# Substitutions at the interface between a minibinder and a Caldithrix abyssi methyltransferase

The starting design is an 87-residue minibinder that sets three helices and their adjoining loops against a methyltransferase from Caldithrix abyssi. All structures and outcomes described here come from computation rather than measurement.

Target sequence: MSRYQTIYSLVKSIPPGRVCTYGAIAAMLPGVTARMVGYALHAGPREEEIPWWRVINGRGTISLPPHAGGEAQAALLKNEGVTFAANGRIDLERYLWQPAANH

Starting design: DEDDENDPDPNAPAARVRRGLRRIRRINRRTKGGRRGRREIRRIEKEMLPDFKELMKELFKGEEKANLTEEEYEKDLEELVEESLNQ

This is the structural model for those sequences.
């Protein structure tokens, strides 16, 4: 399985209404960098439906400009019940997904 | 292409890179990896590079991981193309 395929498999596992960060995904996958996660989700081959909108930056914000996908990403997350603070941040303590948890 | 119907901005850097990758895959299948096909793919890679760089600068603005040389961006893009051709 290529490093890109491992990224897609992990991201597909993120539940609706939860998020992960580019850095956190990279840290879980051998040989994967945060850049590579970004490439995979925003520029990579879209062979399957990938919930790319559930991945945000480590500051808890959307990196894409509003007119270049950022507004759409925010709308998708809001439709799944994710709330944004007034400053645009998502509370990672509340919404961060931890795939090792079997609860 | 038809897959871009779901893109929020079909002219955004990410959308342009995705279209370039689809074109590259089409060429590779049609030419079965031949020399003419590889030359055309390399041309498309060069055309995509500015959008690829802009996307990464957007995603990681203000972070050290966005501070790459032209050559490093070229290598990253080549790896992405290779992954796309192996799909």
């Amino acid at each position: 399985m290529s490093r890109y395929q491992t990224i897609y498999s992990l991201v597909k596992s993120i539940p609706p209404g939860r998020v992960c960060t580019y850095g956190a995904i990279a840290a879980m996958l051998p040989g994967v960098t945060a850049r590579m996660v970004g490439y995979a989700l925003h520029a990579g081959p879209r062979e399957e439906e990938i919930p790319w909108w559930r991945v945000i930056n480590g500051r808890g914000t959307i990196s894409l400009p509003p007119h270049a996908g950022g507004e759409a990403q925010a709308a998708l997350l809001k439709n799944e019940g994710v709330t944004f603070a007034a400053n645009g941040r998502i509370d990672l303590e509340r919404y961060l997904w931890q795939p090792a948890a079997n609860h | 292409d038809e897959d871009d119907e779901n893109d929020p901005d079909p002219n955004a850097p990410a959308a342009r890179v995705r279209r370039g990758l689809r074109r590259i895959r089409r060429i590779n299948r049609r030419t079965k990896g031949g020399r003419r096909g590889r030359r055309e793919i390399r041309r498309i890679e060069k055309e995509m590079l500015p959008d690829f760089k802009e996307l990464m600068k957007e995603l990681f603005k203000g972070e050290e991981k966005a501070n790459l040389t032209e050559e490093e961006y070229e290598k990253d893009l080549e790896e992405l193309v290779e992954e796309s051709l192996n799909q």

The interface centres on the target helix that carries R35, Y39, H42 and A43. From the binder's second helix, F52 and M56 meet target Y39, L59 lies among target G38, H42 and L64, and F60 covers target Y22, A34 and R35. In the first helix, R18 forms a hydrogen bond to the backbone of target H42. In the third, D76 forms a salt bridge with target R35, and L80 touches target Y4 and A43. Each mutant is built on, and compared with, the best design so far, termed the current lead.

## 1. P8W and D9E

The P8W/D9E mutant's predicted affinity for the target is roughly maintained. Both positions lie in the binder's N-terminal loop. Where proline touches target G69, the much larger tryptophan reaches target W52, A72 and L76. Glutamate, one methylene longer than aspartate, turns a glancing approach to target H67 and A68 into closer packing. The added contact brings no evident net benefit, and the starting design remains the current lead.

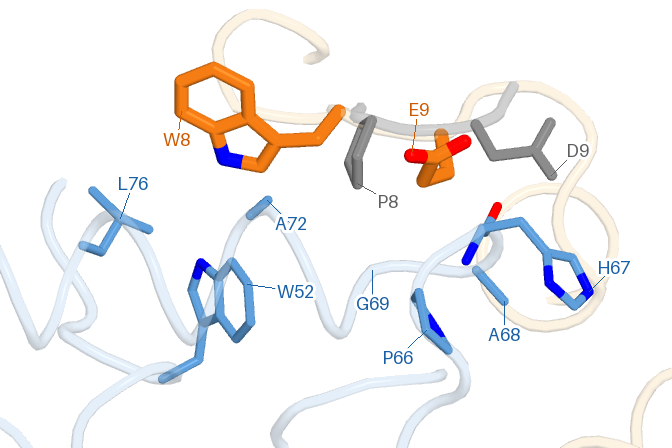
P8W and D9E near target W52, H67, A68 and L76, with old side chains in gray, new ones in orange and target residues in blue. The close-ups each come from a single predicted structure, whose polar contacts are dashed; the text follows the consensus of the predictions, so the two can differ.

## 2. D7E and L59W

Together, D7E and L59W are predicted to weaken binding. Binder position 7, a loop site without a steady partner, gains a salt bridge to target R46. In the second helix, tryptophan retains contact with target G38 and H42, reaches R35 and hydrogen-bonds to Y22, but gives up target L64 and the backbone hydrogen bond to target S63. Binder A14 and R18 also lose their links to target H42. The bulky indole may shift the binder on this surface, although its effect cannot be separated from that of D7E. Neither substitution is kept.

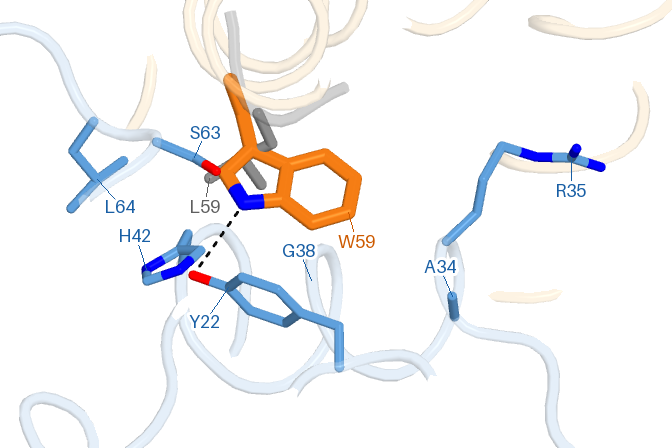
L59W among target Y22, R35, G38, H42 and L64.

## 3. E58L and F60L

When introduced into this binder, E58L and F60L impair modelled binding. Both second-helix positions keep their partners: target P65 for position 58, and target Y22, A34 and R35 for position 60. Nearby, binder E63 exchanges its salt bridge with target R59 for a hydrogen bond to the backbone of target G58. Leucine may cover the patch less fully than a flat phenyl ring, or position 58 may prefer a polar group. The current lead is unchanged.

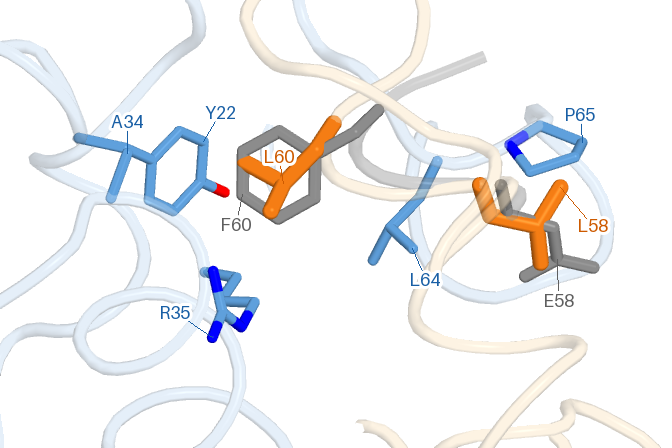
F60L and E58L beside target Y22, A34, R35 and P65.

## 4. R18M and L59A

Prediction places R18M/L59A far below the current lead. The mutant cannot be positioned reliably on the target, so its contacts are unknown. Methionine lacks the guanidinium group with which binder R18 can bond to the backbone of target H42, and alanine removes most of the side chain lying among target G38, H42 and L64. Weakening the hold of two helices at once could explain the result, and the pair is discarded.

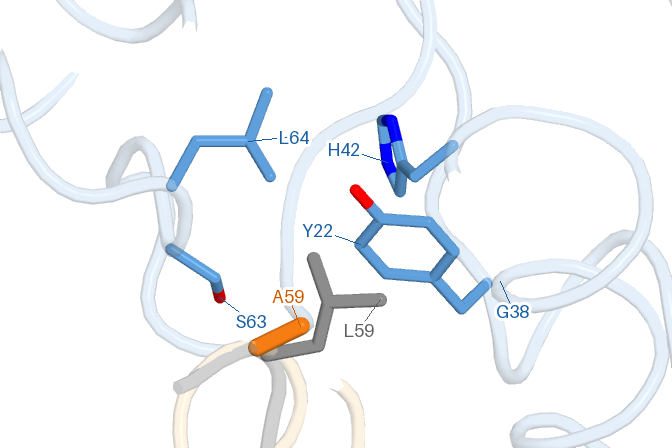
L59A with target G38, H42, S63 and L64.

## 5. A14N and E63D

Should A14N and E63D be made, recognition of the target is expected to deteriorate. Asparagine in the first helix preserves the contact with target H42 and adds a hydrogen bond to the backbone of target A68. In the loop after the second helix, aspartate keeps the charge of binder E63 but loses the salt bridge to target R59, presumably because it is too short. That loss is a plausible cause, though A14N is not cleared. Neither is carried forward.

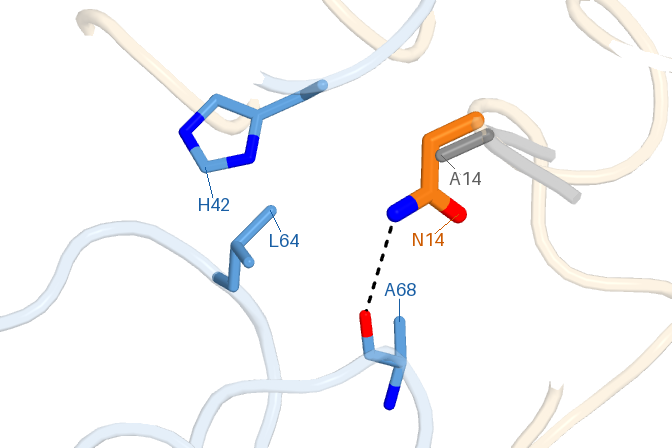
A14N next to target H42, L64 and A68.

## 6. P8V and L59Y

Against the target, P8V with L59Y makes for a far worse binder in the predictions. No dependable arrangement of the complex emerges. Valine replaces the loop proline that touches target G69, while tyrosine puts a rigid, hydroxyl-bearing ring where leucine fits against target G38, H42 and L64. A poor fit there would agree with the earlier mutants at binder position 59, but no contacts are available to confirm it. The starting design stays in place.

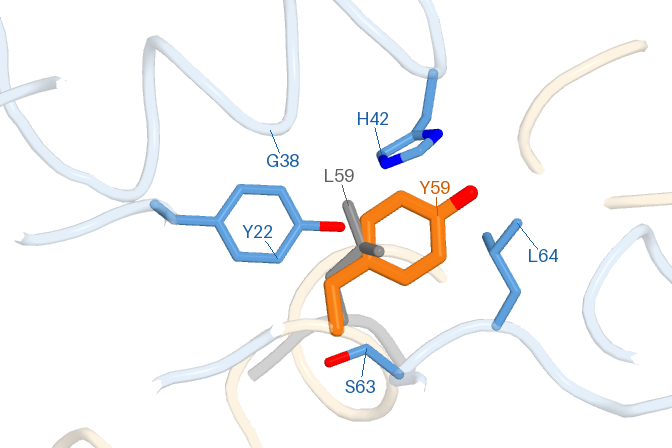
L59Y with target Y22, G38, H42 and L64.

## 7. V17I and E58Q

The V17I/E58Q mutant's computed affinity for the target increases. Isoleucine adds a carbon to the first-helix side chain resting on target A43, and glutamine removes a charge from the second helix while staying against target P65. The new contacts arise elsewhere, as binder D9 settles onto target H67 and A68 and hydrogen-bonds to the backbone of target G69. Fuller packing or a neutral amide beside the proline may help seat the binder, but the two cannot be told apart. This mutant becomes the current lead.

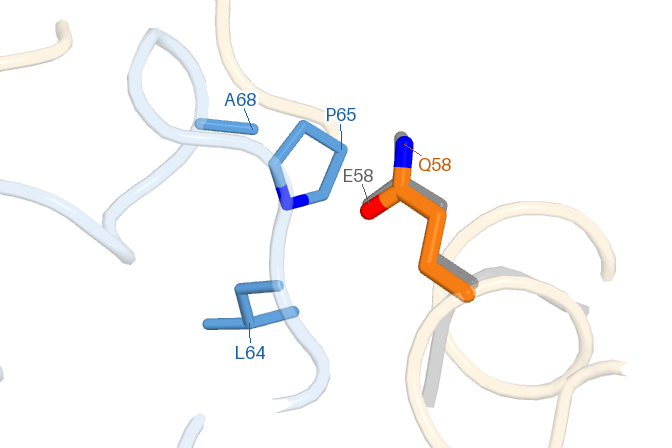
E58Q beside target L64, P65 and A68.

## 8. M48I and Q58H

The combination of M48I and Q58H is predicted to weaken binding. Binder position 48, in the second helix, has no lasting contact with the target as either residue, and histidine touches target P65 as glutamine does. The contacts therefore do not explain the decline. One possibility is that the β-branched isoleucine suits the helix less well than methionine. The binder keeps M48 and Q58.

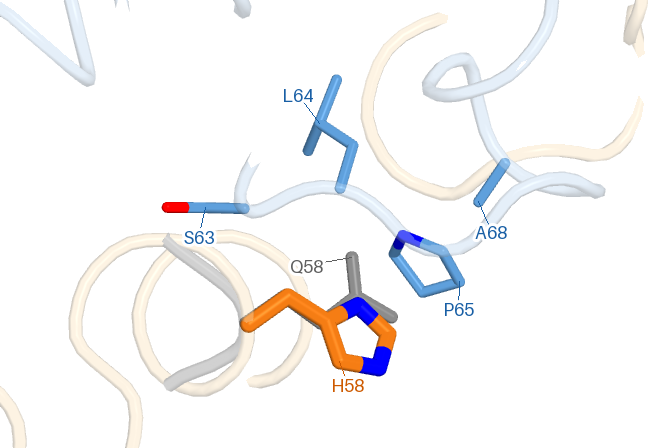
Q58H near target S63, L64, P65 and A68.

## 9. R18S and L80V

Introduced into the current lead, R18S and L80V severely impair predicted binding. Serine loses arginine's hydrogen bond to the backbone of target H42, along with its packing against target A43 and R46. In the third helix, the smaller valine touches target Y39 instead of Y4. Binder D9 also lets go of target A68 and G69. Both substitutions shorten an interface side chain, which suggests that reach matters at one or both sites. Neither is retained.

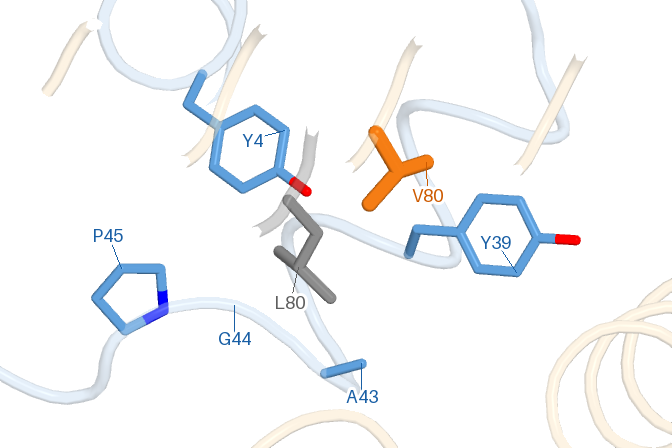
L80V among target Y4, Y39, A43 and G44.

## 10. P13K and L59F

Modelling against the target places P13K/L59F far below the current lead. Binder position 13, early in the first helix, has no stable partner before or after. Phenylalanine keeps leucine's packing partners and adds target Y22 and S63, but the backbone hydrogen bond to S63 disappears, and binder D9 leaves the target's H67–G69 loop. As with tryptophan, an aromatic ring may displace the backbone, although removing the proline could also disturb the neighbouring binder loop. The pair is set aside.

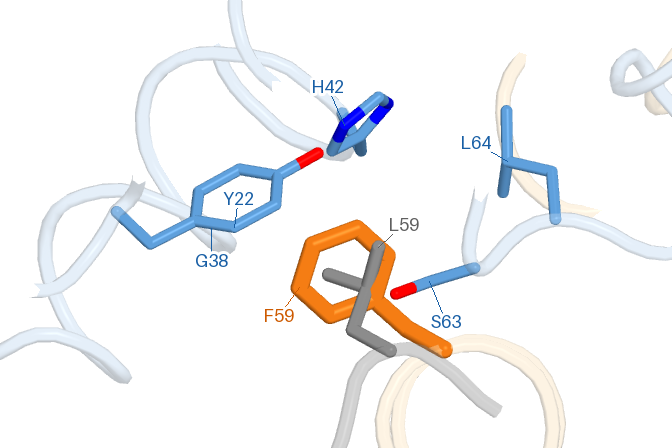
L59F among target Y22, G38, H42, S63 and L64.

## 11. F52W and L68V

If F52W and L68V are made, recognition of the target is expected to deteriorate sharply. Tryptophan in the second helix stays on target Y39 and adds a hydrogen bond to it, while valine in the following loop still touches target R35. Binder K61 gains a backbone hydrogen bond to target R59, but binder D9 loses its bond to target G69 and binder K65 leaves target A34. These modest shifts do not account for so large a decline. The current lead stands.

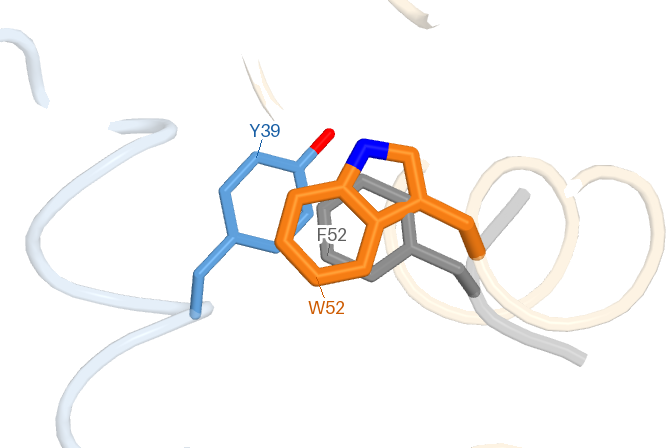
F52W against target Y39.

## 12. D9E and L80F

D9E with L80F makes for a better predicted binder. In the current lead, binder L80 rests only on target Y4, whereas phenylalanine spans target Y4, Y39, A43 and G44. Binder L21 also comes onto target G44 and P45. Glutamate in the N-terminal loop stays against target H67 and A68 without aspartate's hydrogen bond to G69. An aromatic ring filling a broad, tyrosine-lined patch is the likelier explanation, since D9E brings no gain alongside P8W, but neither substitution is tested alone. Both enter the current lead.

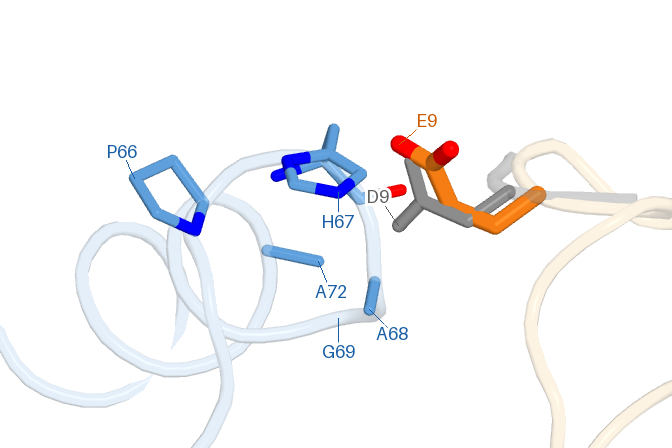
D9E beside target H67, A68 and G69.

## 13. Q58P and K61P

The Q58P/K61P mutant's modelled affinity for the target decreases greatly. Proline at binder position 58 only grazes target S63 and P65. Proline in the loop at position 61 engages target N57 and R59 more closely than lysine does, yet binder E63 loses its salt bridge to that arginine. Because proline restricts the backbone and lacks an amide hydrogen, it may distort the end of the second helix or the loop beyond it. Neither substitution is adopted.

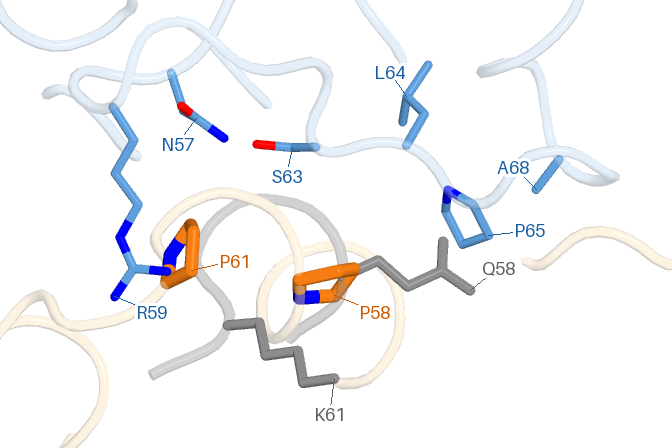
Q58P and K61P near target N57, R59, S63 and P65.

## 14. R18E and K65D

The charge reversals R18E and K65D are predicted to weaken binding. Both look electrostatically reasonable, as binder R18 lies near target R46 and binder K65 touches target R35. The loop aspartate does form a salt bridge with R35, though it leaves target A34. The glutamate, however, gains no bridge to target R46, hardly reaches A43 and cannot donate a hydrogen bond to the H42 backbone. Arginine's bonding and packing may thus outweigh the nearby like charge. Both basic residues stay.

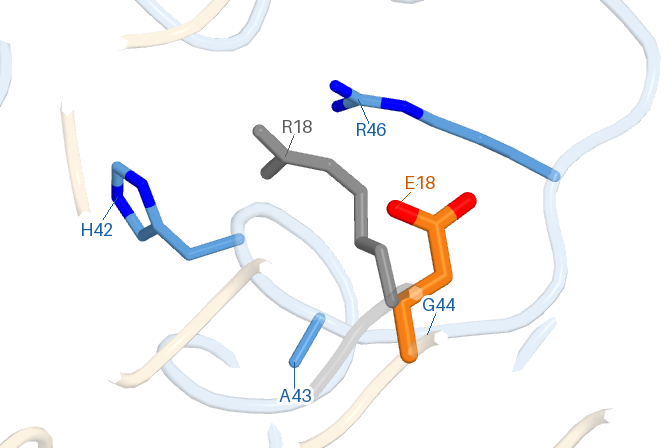
R18E with target H42, A43, G44 and R46.

## 15. E9D and S84Y

When placed in this binder, E9D and S84Y impair computed binding. The shorter aspartate only brushes target H67 and A68, and tyrosine in the third helix touches target P45 as serine does. Binder L21 loses target G44 and P45, and binder A14 loses target H42. The tyrosine may crowd L21 away from the target, or the looser N-terminal loop may be responsible. The current lead keeps E9 and S84.

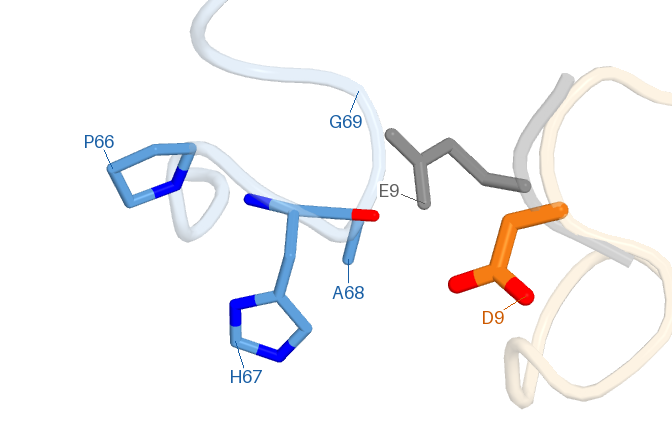
E9D beside target P66, H67, A68 and G69.

## 16. N6D and M56T

Prediction places N6D/M56T above the current lead. Threonine in the second helix preserves methionine's packing against target R35 and Y39 and adds a hydrogen bond to Y39. Binder D76 also bonds to that tyrosine, and binder K61 and K65 gain backbone hydrogen bonds to target R59 and R35, respectively. A compact hydroxyl-bearing side chain plausibly suits this partly polar surface. N6D, in the N-terminal loop, makes no steady contact, though its charge could contribute at a distance. Both are carried forward.

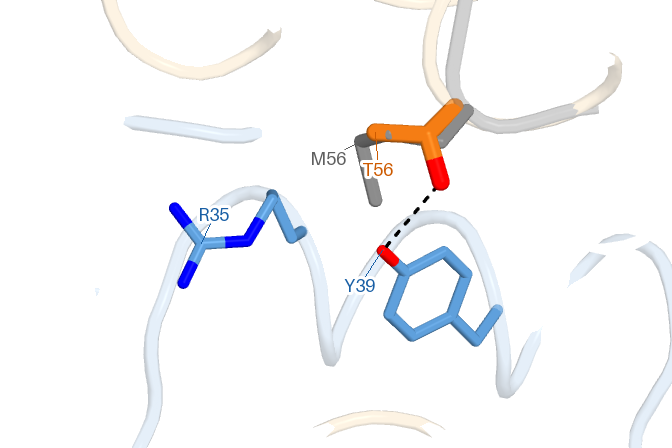
M56T against target R35 and Y39.

## 17. E83Q and N86A

Should E83Q and N86A be made, predicted recognition of the target continues essentially unaltered. Both lie late in the third helix. Glutamine gives up the salt bridge to target R3 but keeps the hydrogen bond to its backbone and the packing against target R3 and Y4. Binder position 86 scarcely meets target S2 as either residue. The salt bridge appears dispensable in this setting, and the current lead is retained.

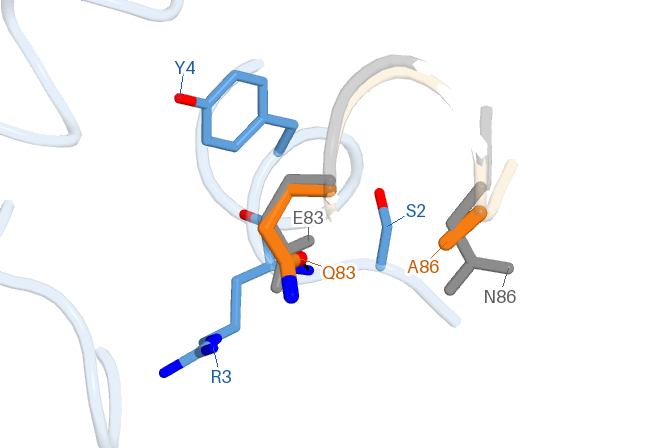
E83Q and N86A near target S2, R3 and Y4.

## 18. L21Y and Q87G

Against the target, L21Y with Q87G is expected to make for a worse binder. Tyrosine in the first helix keeps target P45 but loses G44, and glycine at the binder's C-terminus is as marginal to the interface as glutamine. The backbone hydrogen bond from binder K61 to target R59 also disappears. Leucine may fit this glycine–proline stretch more closely than a ring does, although Q87G could share the cost. Neither is kept.

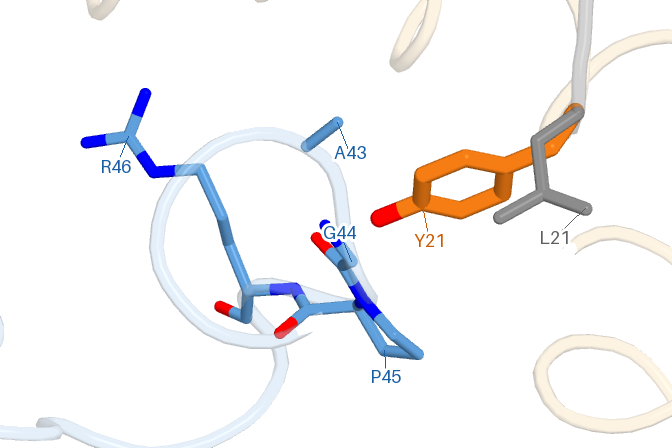
L21Y beside target A43, G44, P45 and R46.

## The final design and what the target favors

The best design overall is mutant 16, which carries N6D, D9E, V17I, M56T, E58Q and L80F. It is predicted to bind far better than the starting design, and its interface is modelled with confidence.

Final design: DEDDEDDPEPNAPAARIRRGLRRIRRINRRTKGGRRGRREIRRIEKEMLPDFKELTKQLFKGEEKANLTEEEYEKDLEEFVEESLNQ

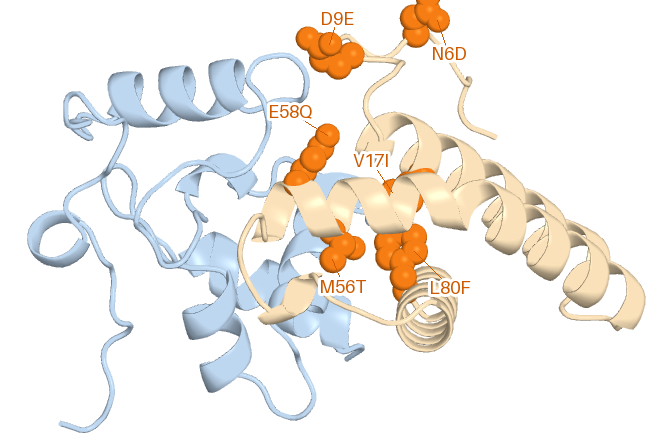
The final complex, with the target in pale blue, the binder in pale orange and side chains that differ from the start as orange spheres.

Because the substitutions come in pairs, preferences at single positions remain inferences. The predictions favor a closely fitted surface around the target helix from A34 to A43. On the binder, this means leucine at 59 against target G38, H42 and L64, phenylalanines at 52, 60 and 80 against the target's tyrosines, and a small hydrogen-bonding residue, threonine, at 56 beside target Y39. Aliphatic side chains at binder positions 17 and 21 cover target A43 to P45.

Around this core, the predictions favor polar side chains that reach their partners: binder R18 for the backbone of target H42, binder Q58 for target P65, and binder E63 for target R59. Binder D76 pairs with target R35 and Y39, although it is never varied.

The changes to avoid are those that accompany predicted losses, chiefly alanine or aromatic rings at binder position 59, replacement of R18, shorter side chains at 63 or 80, prolines at 58 and 61, and F52W combined with L68V. On this target, the predictions favor preserving the existing fit over gaining a hydrogen bond or salt bridge at its expense.